# Substitutions in a minibinder against an Alicyclobacillus DUF4258 protein

The target was a DUF4258 domain-containing protein from Alicyclobacillus: METSGGNGNAYQKHWPLLKSVLQMHLEHNLVKFTDHAKGRMVERGIPEAVVKLAIRNGEPVEMHSPYTYPYGENPFQNRDPVFTIVGRPEKGKPSLAIALAISNVRGEARFSVVTVLTDLRHSRHNQHNQ

The starting design was an 87-residue minibinder: MSRNLTEDERERLRESREMIKRFFREEDPRTLKKVQEWLMVLMLAIDDEELSTEIIKAVLYAMKHGITEEAKRKIRKVERIIREMLQ

The two are predicted to dock like this:
């Protein structure tokens, strides 16, 4: 069970604003991918376009405050808040859980995909989606 | 309150104050957009109920109504809360 900052309920009031800004960033091709995320996507045969569709169709389910995100390349060292979206790239395809870090750069939000997970049955996020 | 803030949190608050001050100097939609996005990240990075509530109120009002006197009053309230947190 995640106990540090990773509670979707605590952040539910933030999701409409977050989704609005994120959708605009997706439309303008402003969402970035870390080298770690790209490597995992290549290993699993997941194109960037498929991840973006899953983000577009998905819902935020969890938020980790700075320095509390426990997964990915640098556990507990991510300065930025990290939120997780669960979504299907299209009907009939499996859901993806996608973690995005959010930072401020020159007065604008920057969204970076830091982790992509494909088997929700074995992740902590699967408990929220069921 | 300020006794519980990390240096990273204090830096985020200081930067947010500067973005708000810039908005009041320029009063232009592009700067408003930058303030809105900056404040969105701030409320996610700093776990404070009053700050989050007032950011959401100010940003949603400004998105709907633009740069009005009421939008500016709401943004000033956010700036005052940030200032108080830094003291």
């Amino acid at each position: 069970m995640e106990t540090s900052g990773g509670n979707g309920n605590a952040y539910q009031k933030h999701w409409p604003l977050l989704k609005s800004v994120l959708q605009m960033h997706l439309e303008h091709n402003l969402v970035k991918f870390t080298d770690h995320a790209k490597g995992r996507m290549v290993e699993r045969g997941i194109p960037e376009a498929v991840v973006k569709l899953a983000i577009r169709n998905g819902e935020p389910v969890e938020m980790h405050s700075p320095y509390t995100y426990p997964y990915g390349e640098n556990p507990f060292q991510n300065r930025d808040p990290v939120f997780t979206i669960v979504g299907r790239p299209e009907k009939g395809k499996p859901s993806l859980a996608i973690a995005l870090a959010i930072s401020n750069v020159r007065g604008e939000a920057r969204f970076s995909v830091v982790t992509v997970l494909t088997d929700l049955r074995h992740s902590r996020h699967n408990q929220h989606n069921q | 309150m300020s006794r519980n803030l990390t240096e990273d949190e204090r830096e985020r608050l200081r930067e947010s104050r500067e973005m708000i001050k810039r908005f009041f100097r320029e009063e232009d939609p592009r700067t408003l957009k930058k303030v809105q996005e900056w404040l969105m990240v701030l409320m996610l990075a700093i776990d404070d109920e009053e700050l989050s509530t007032e950011i959401i109120k100010a940003v949603l009002y400004a998105m709907k109504h633009g740069i009005t006197e009421e939008a500016k009053r709401k943004i000033r309230k956010v700036e005052r809360i940030i200032r108080e947190m830094l003291q």

The target site combined a helical face, running from K13 to H25, with strand residues such as I102 and N104 and loops carrying P66, R79 and P81. The binder laid its second helix across this surface, with its third helix beside target K13 and L17 and its first near target R79.

Every structure and outcome here came from a model's prediction, and none from a laboratory measurement. Each mutant was built on, and compared with, the best design up to that point, the parent sequence.

## R12Y + E37Q

With R12Y + E37Q, binding was expected to drop sharply relative to the parent sequence. Binder R12 had hydrogen-bonded to the backbone of target R79. Binder E37 had rested on target V21 and A109, hydrogen-bonding to H25 and the A109 backbone. Glutamine keeps glutamate's shape but loses its charge, and tyrosine cannot mimic arginine. The mutant could not be placed reliably, so neither substitution could be singled out.

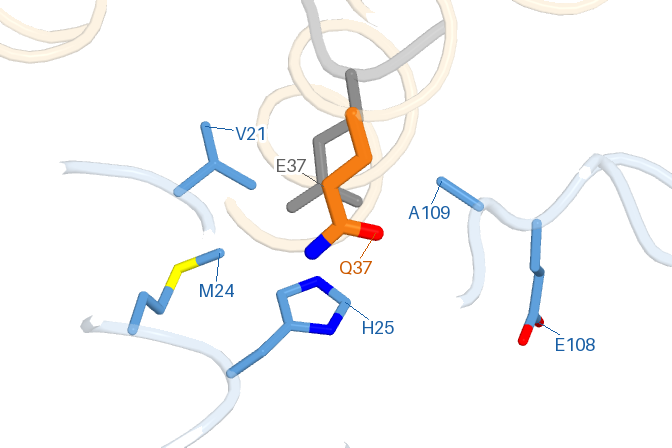
E37Q is shown with target V21, M24, H25, E108 and A109, with the old side chain gray, the new one orange and target residues blue. Here and below, any dashes link polar atoms that lie close in one sampled model; the text counts only contacts that most of the models share.

## E37P + E49R

In this model, E37P + E49R left the binder far worse at binding. No dependable complex emerged. Proline tends to disrupt a helix and cannot make glutamate's side-chain hydrogen bonds, while arginine put a positive charge where binder E49 had formed a salt bridge with target K13. Either could have hurt.

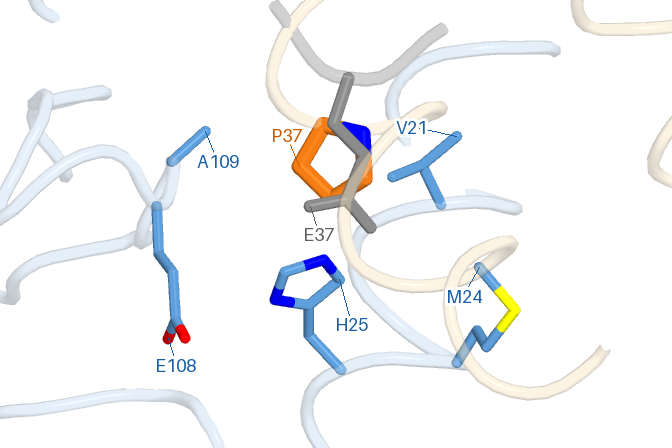
E37P is shown with target V21, H25 and A109.

## E37Q + V41K

Given E37Q + V41K, the mutant was expected to fall far short of the parent sequence. Its position on the target was uncertain. Binder V41 had lain against target I102, S103 and N104, where a long, charged lysine may have fitted poorly, although E37Q was again a suspect.

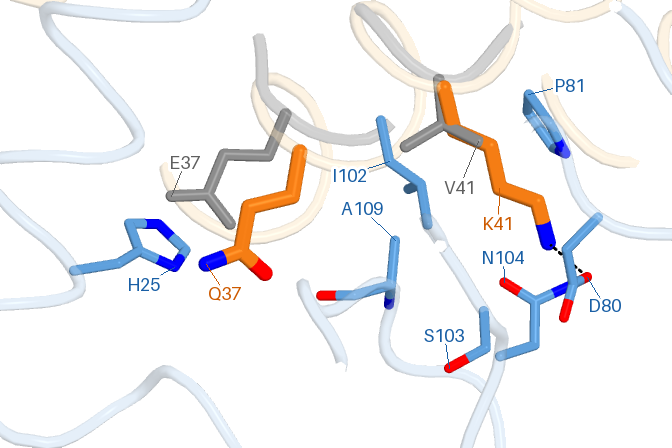
V41K and E37Q are shown with target H25, I102, S103, N104 and A109.

## E37Q + L44Y + E49R

Following E37Q + L44Y + E49R, the binder was predicted to bind much more weakly. Binder L44 had nestled among target H14, M63 and P81, a space that tyrosine might overfill. With two acidic side chains also gone and no trustworthy structure, the cause remained open.

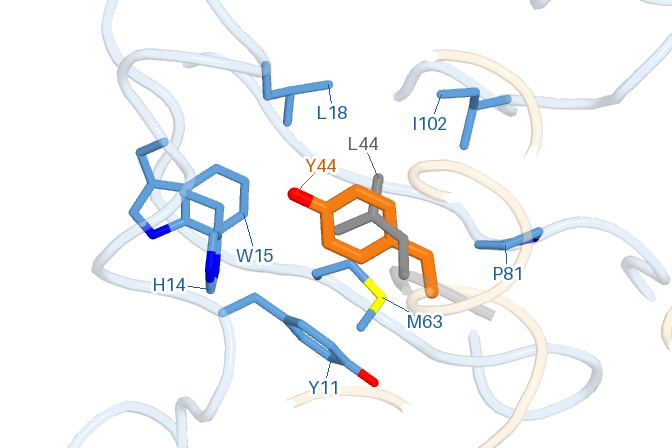
L44Y is shown with target H14, M63, P81 and I102.

## D8T + L44H

Once D8T + L44H was introduced, expected binding fell steeply. The model found no convincing placement. Threonine could not keep the salt bridge from binder D8 to target R79, and histidine brought a polar ring into leucine's largely nonpolar niche. So a large predicted loss could occur even with binder E37 intact.

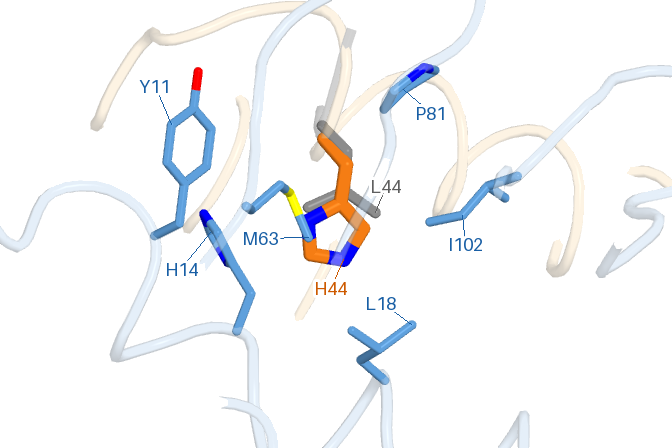
L44H is shown with target H14, M63, P81 and I102.

## W38K + L60M

W38K + L60M appeared, in this model, to make the binder better at binding. Binder W38 had touched target N104 and G107, and lysine kept only the N104 contact. Binder L60 had made no consistent contact, whereas flexible methionine reached target L17. That added hydrophobic packing may have helped, as may trading a bulky ring for a polar side chain. Both substitutions entered the parent sequence.

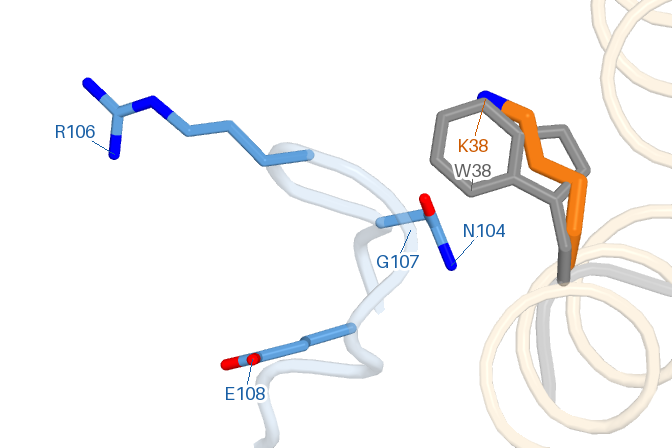
W38K is shown with target N104 and G107.

## M40I + A45N + I56V

With M40I + A45N + I56V, the mutant was expected to trail the parent sequence by a wide margin. Binder M40 had covered target L17, L18 and V21, binder A45 had met target P66, and binder I56 had leaned on target K13 and H14. Isoleucine and valine shortened the reach, and asparagine added polar bulk. These changes plausibly spoiled the fit, but no reliable structure showed how.

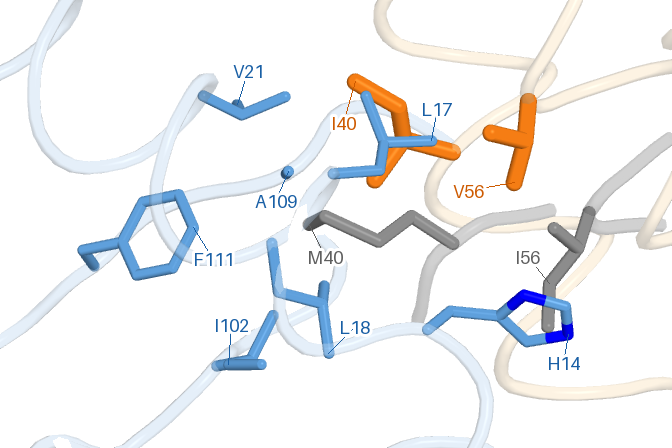
M40I and I56V are shown with target H14, L17, L18 and V21.

## K33M + S52Q + I56Q

After K33M + S52Q + I56Q, modelled binding was weaker. Binder position 33 lost its contact with target M24, and position 52 traded a hydrogen bond to target H14 for packing. Binder Q56 hydrogen-bonded to target H14 and the K13 backbone, and binder K38 gained a bond to target N104. These polar contacts apparently did not repay what was lost, including isoleucine's nonpolar packing.

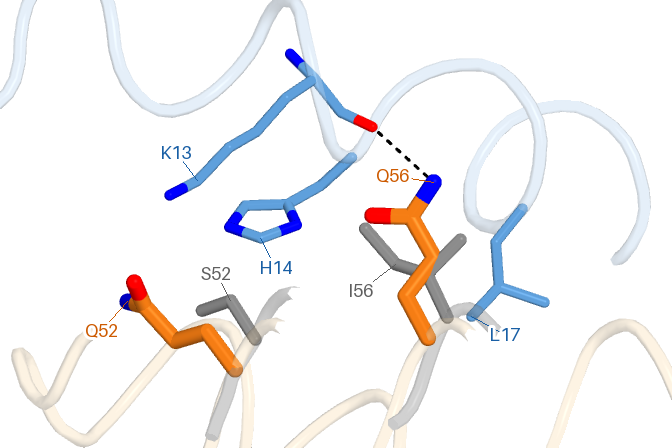
I56Q and S52Q are shown with target K13, H14 and L17.

## K38I + M60Q

With K38I + M60Q, binding was expected to stay about level. Binder I38 rested on target N104 as lysine had, while binder Q60 only grazed target P16 and L17. Unless the effects cancelled, neither lysine's charge nor methionine's packing was essential. The parent sequence was retained.

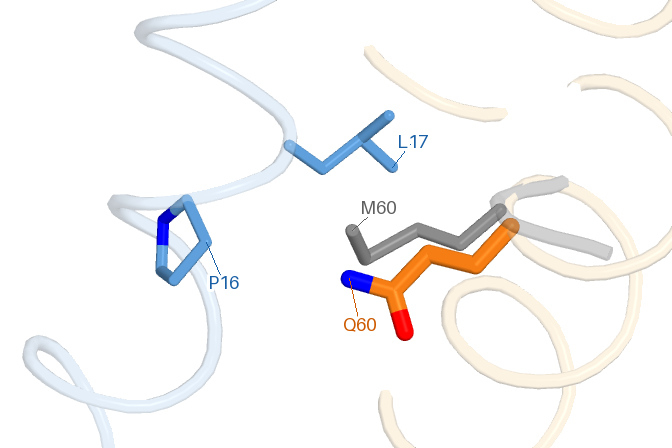
M60Q is shown with target P16 and L17.

## M19L + M43S + D47E

In this model, M19L + M43S + D47E left the binder better at binding. Binder position 19 still only brushed target G107, and serine at 43 gave up most of methionine's contact with target H14 and L17. Binder E47, a carbon longer than aspartate, newly touched and hydrogen-bonded to target S65.

Elsewhere, binder A45 gained target P81 and binder S52 bonded to target K13, while binder D8 lost target Y67. The longer loop residue and a subtle resettling of the helices may both have contributed. All three substitutions were carried forward.

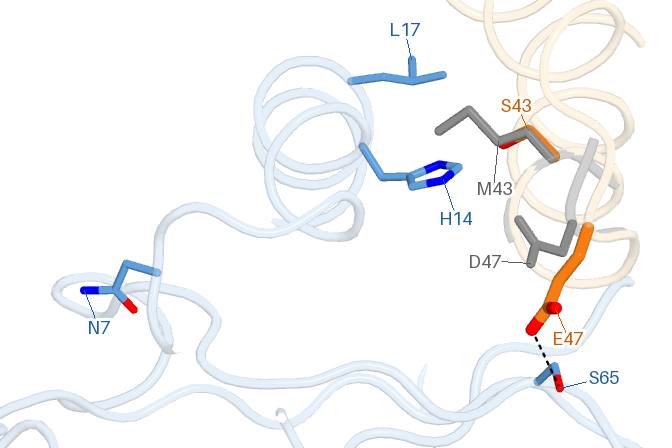
M43S and D47E are shown with target H14, L17 and S65.

## E37H + M40W

Given E37H + M40W, the mutant was expected to fall well below the parent sequence. Binder H37 kept the bond to the target A109 backbone but lost target V21 and H25. Binder W40 kept methionine's partners and added target I102 and F111, yet binder A45 left target P81. Tryptophan may have crowded the interface, or the loss of glutamate may have outweighed its extra packing.

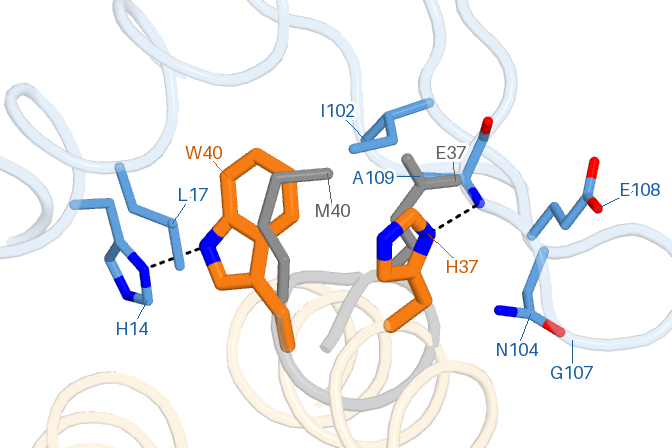
M40W and E37H are shown with target L17, I102, E108 and A109.

## I56V + M60E

Following I56V + M60E, the binder was predicted to bind more weakly. Binder V56 kept target H14 but lost K13, and binder E60 barely reached target P16 and L17, which methionine had covered. New contacts from binder S43 to target H14 and binder M63 to target L17 did not compensate. Since glutamine at 60 had been tolerated, the likelier causes were a charge beside this nonpolar patch or the shorter side chain at 56.

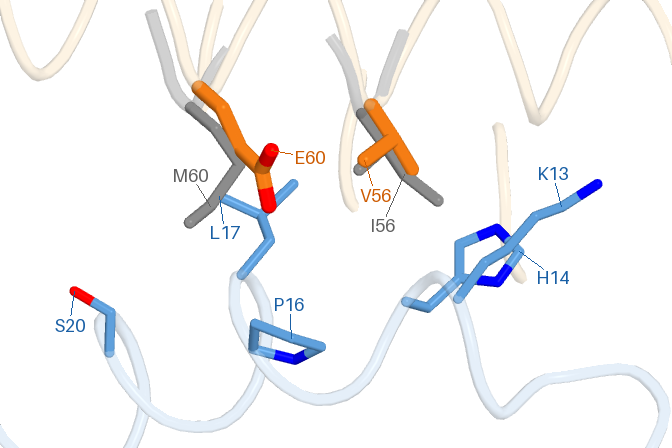
I56V and M60E are shown with target K13, H14, P16 and L17.

## K34Y + E49L

Once K34Y + E49L was made, binding was expected to decrease. Binder Y34 added target E108 to the existing G107 contact, but binder L49 lost the salt bridge and scarcely touched target K13. Removing an acid near that lysine was a plausible cost, though tyrosine could have shared the blame.

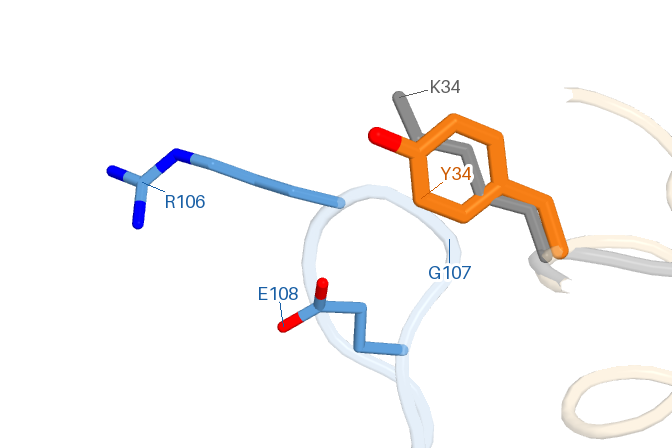
K34Y is shown with target R106, G107 and E108.

## R12F + A45P + E47S

R12F + A45P + E47S appeared, in this model, to leave the binder much worse at binding. No credible arrangement was found. Phenylalanine could not make binder R12's bond to the target R79 backbone, and serine might not span the gap to target S65. Proline risked distorting the helix where binder A45 had met target P66 and P81.

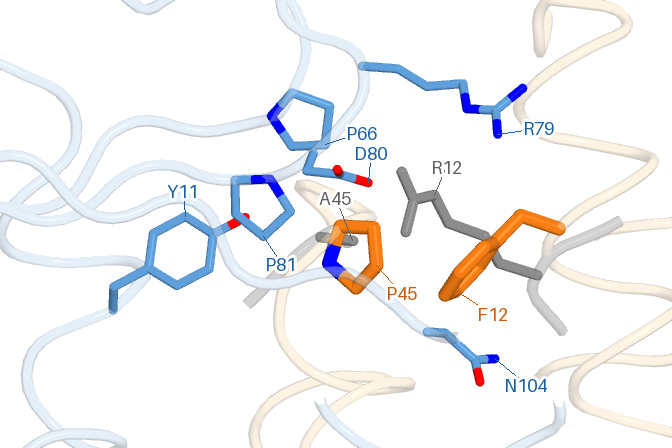
R12F and A45P are shown with target P66, R79 and P81.

## K34N + E37Y + S43H

Given K34N + E37Y + S43H, predicted binding fell far short of the parent sequence. Binder N34 stayed on target G107, and binder H43 gained packing on target H14 and L17 and a bond to H14. Binder Y37 lay against target H25 and R110 without glutamate's hydrogen bonds. Contacts also vanished from binder K38 to target N104, binder S52 to target K13, and binder I56 to target H14, suggesting that the new rings disturbed the wider fit.

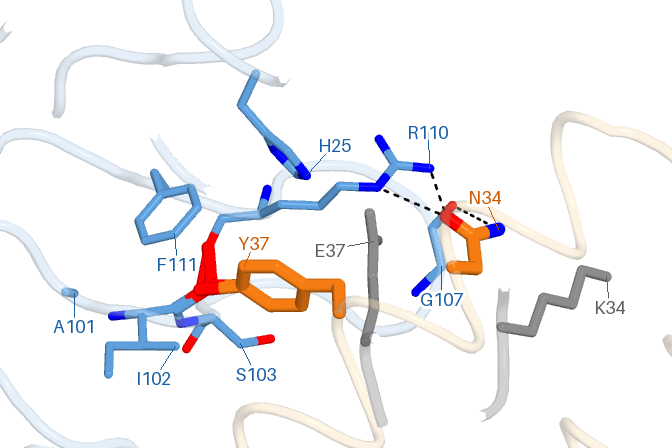
E37Y and K34N are shown with target H25, G107 and R110.

## D8E + R12L

Following D8E + R12L, modelled binding was much weaker. Binder E8 kept its charge but swapped the salt bridge with target R79 for a hydrogen bond to target Y67. Binder L12 made no lasting contact, and binder A45 lost target P66 and P81. Although binder R12 had sat close to another positive charge, its backbone bond and the D8 salt bridge seemed together to secure this end of the interface.

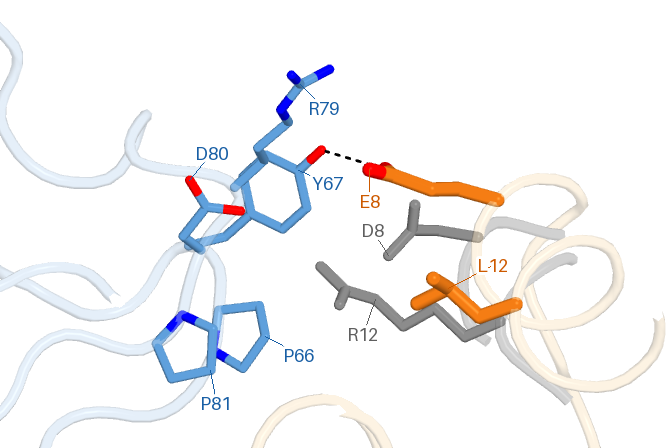
D8E and R12L are shown with target P66, Y67, R79 and P81.

## E37P + L44Q

With E37P + L44Q, binding was expected to decrease greatly. The binder adopted a different pose, with its P37 against target S103 and N104. Binder L44 had been surrounded by target H14, M63, P81, F83 and I102, whereas glutamine met Y11 and P81. A helix-breaking residue and a polar group at a hydrophobic position probably made the original fit untenable.

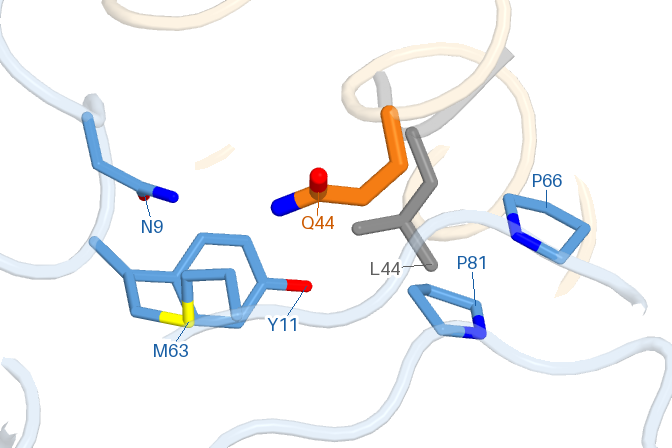
L44Q is shown with target Y11, M63 and P81, with the old binder laid onto the new pose.

## E27L + T53D

In this model, E27L + T53D left the binder better at binding. Binder position 27, in a loop, made no regular target contact before or after. Binder T53 had by then been only skimming target K13, and aspartate formed a salt bridge with it. That pairing was the most evident explanation, although an indirect effect of leucine could not be excluded. Both substitutions joined the parent sequence.

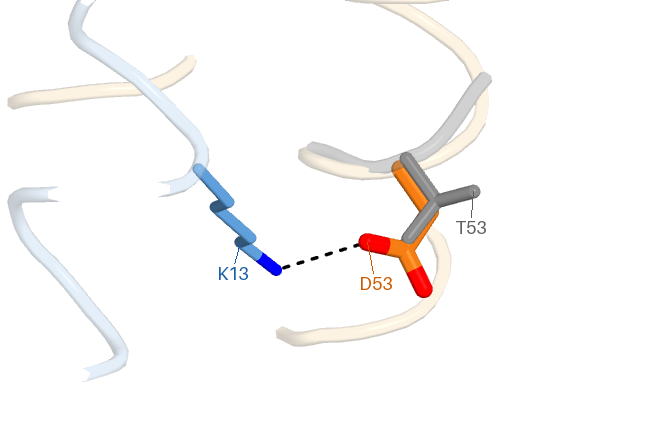
T53D is shown with target K13.

## K38R + E49N

Given K38R + E49N, the mutant was expected to roughly equal the parent sequence in binding. Binder R38 added a hydrogen bond to target N104. Binder E49 had only lightly touched target K13 in this parent, and asparagine hydrogen-bonded to it. The charge at 49 was perhaps dispensable now that binder D53 supplied the salt bridge. Neither substitution was kept.

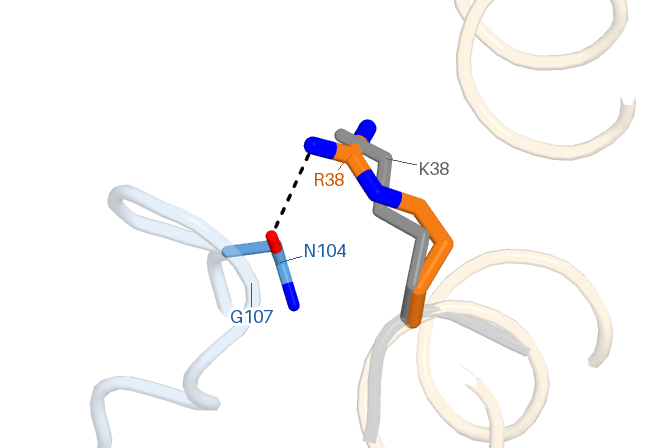
K38R is shown with target N104 and G107.

## The resulting design and what the target favored

The best design overall carried M19L + E27L + W38K + M43S + D47E + T53D + L60M: MSRNLTEDERERLRESRELIKRFFRELDPRTLKKVQEKLMVLSLAIEDEELSDEIIKAVMYAMKHGITEEAKRKIRKVERIIREMLQ

It was predicted to bind far better than the starting design, and its interface was modelled with confidence.

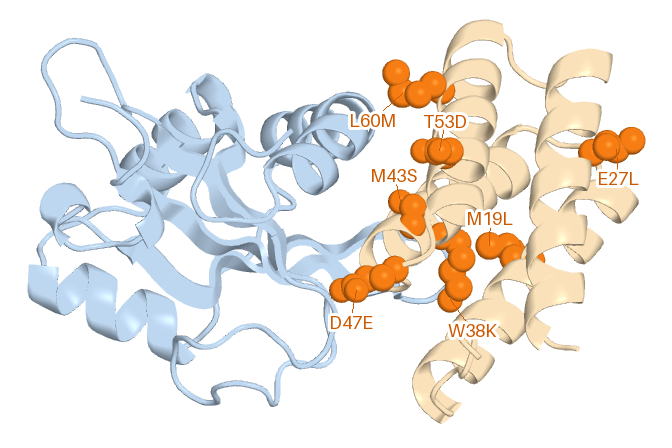
The whole final complex is shown with the target pale blue, the binder pale orange and the side chains that differ from the start as orange spheres.

Because substitutions always came in groups, the preferences at single positions remained inferences. At the center, the predictions favored nonpolar side chains of moderate size: binder M40 on target L17, L18 and V21, binder V41 along target S103 and N104, and binder L44 among target H14, P81, F83 and I102. They also favored a small alanine at binder position 45, beside target P66 and P81, and isoleucine at 56, against target K13 and H14.

Around that center, they favored specific polar partners. Binder E37 bonded to the target A109 backbone, although its bond to target H25 was absent from the final model, and every mutant that replaced it was predicted to bind far worse. Binder D8 and R12 held target R79, binder E47 reached target S65, and binder D53 paired with target K13. There was more freedom at binder position 38, where lysine, isoleucine and arginine all appeared acceptable, and at 60, where methionine or glutamine served.

The predictions argued against prolines in the second helix, large rings or polar groups at the central packing positions, and leaving target K13 or R79 without an acidic partner. Extra contacts did not reliably improve predicted binding, and the favored designs kept the central fit while adding well-placed contacts at its edges.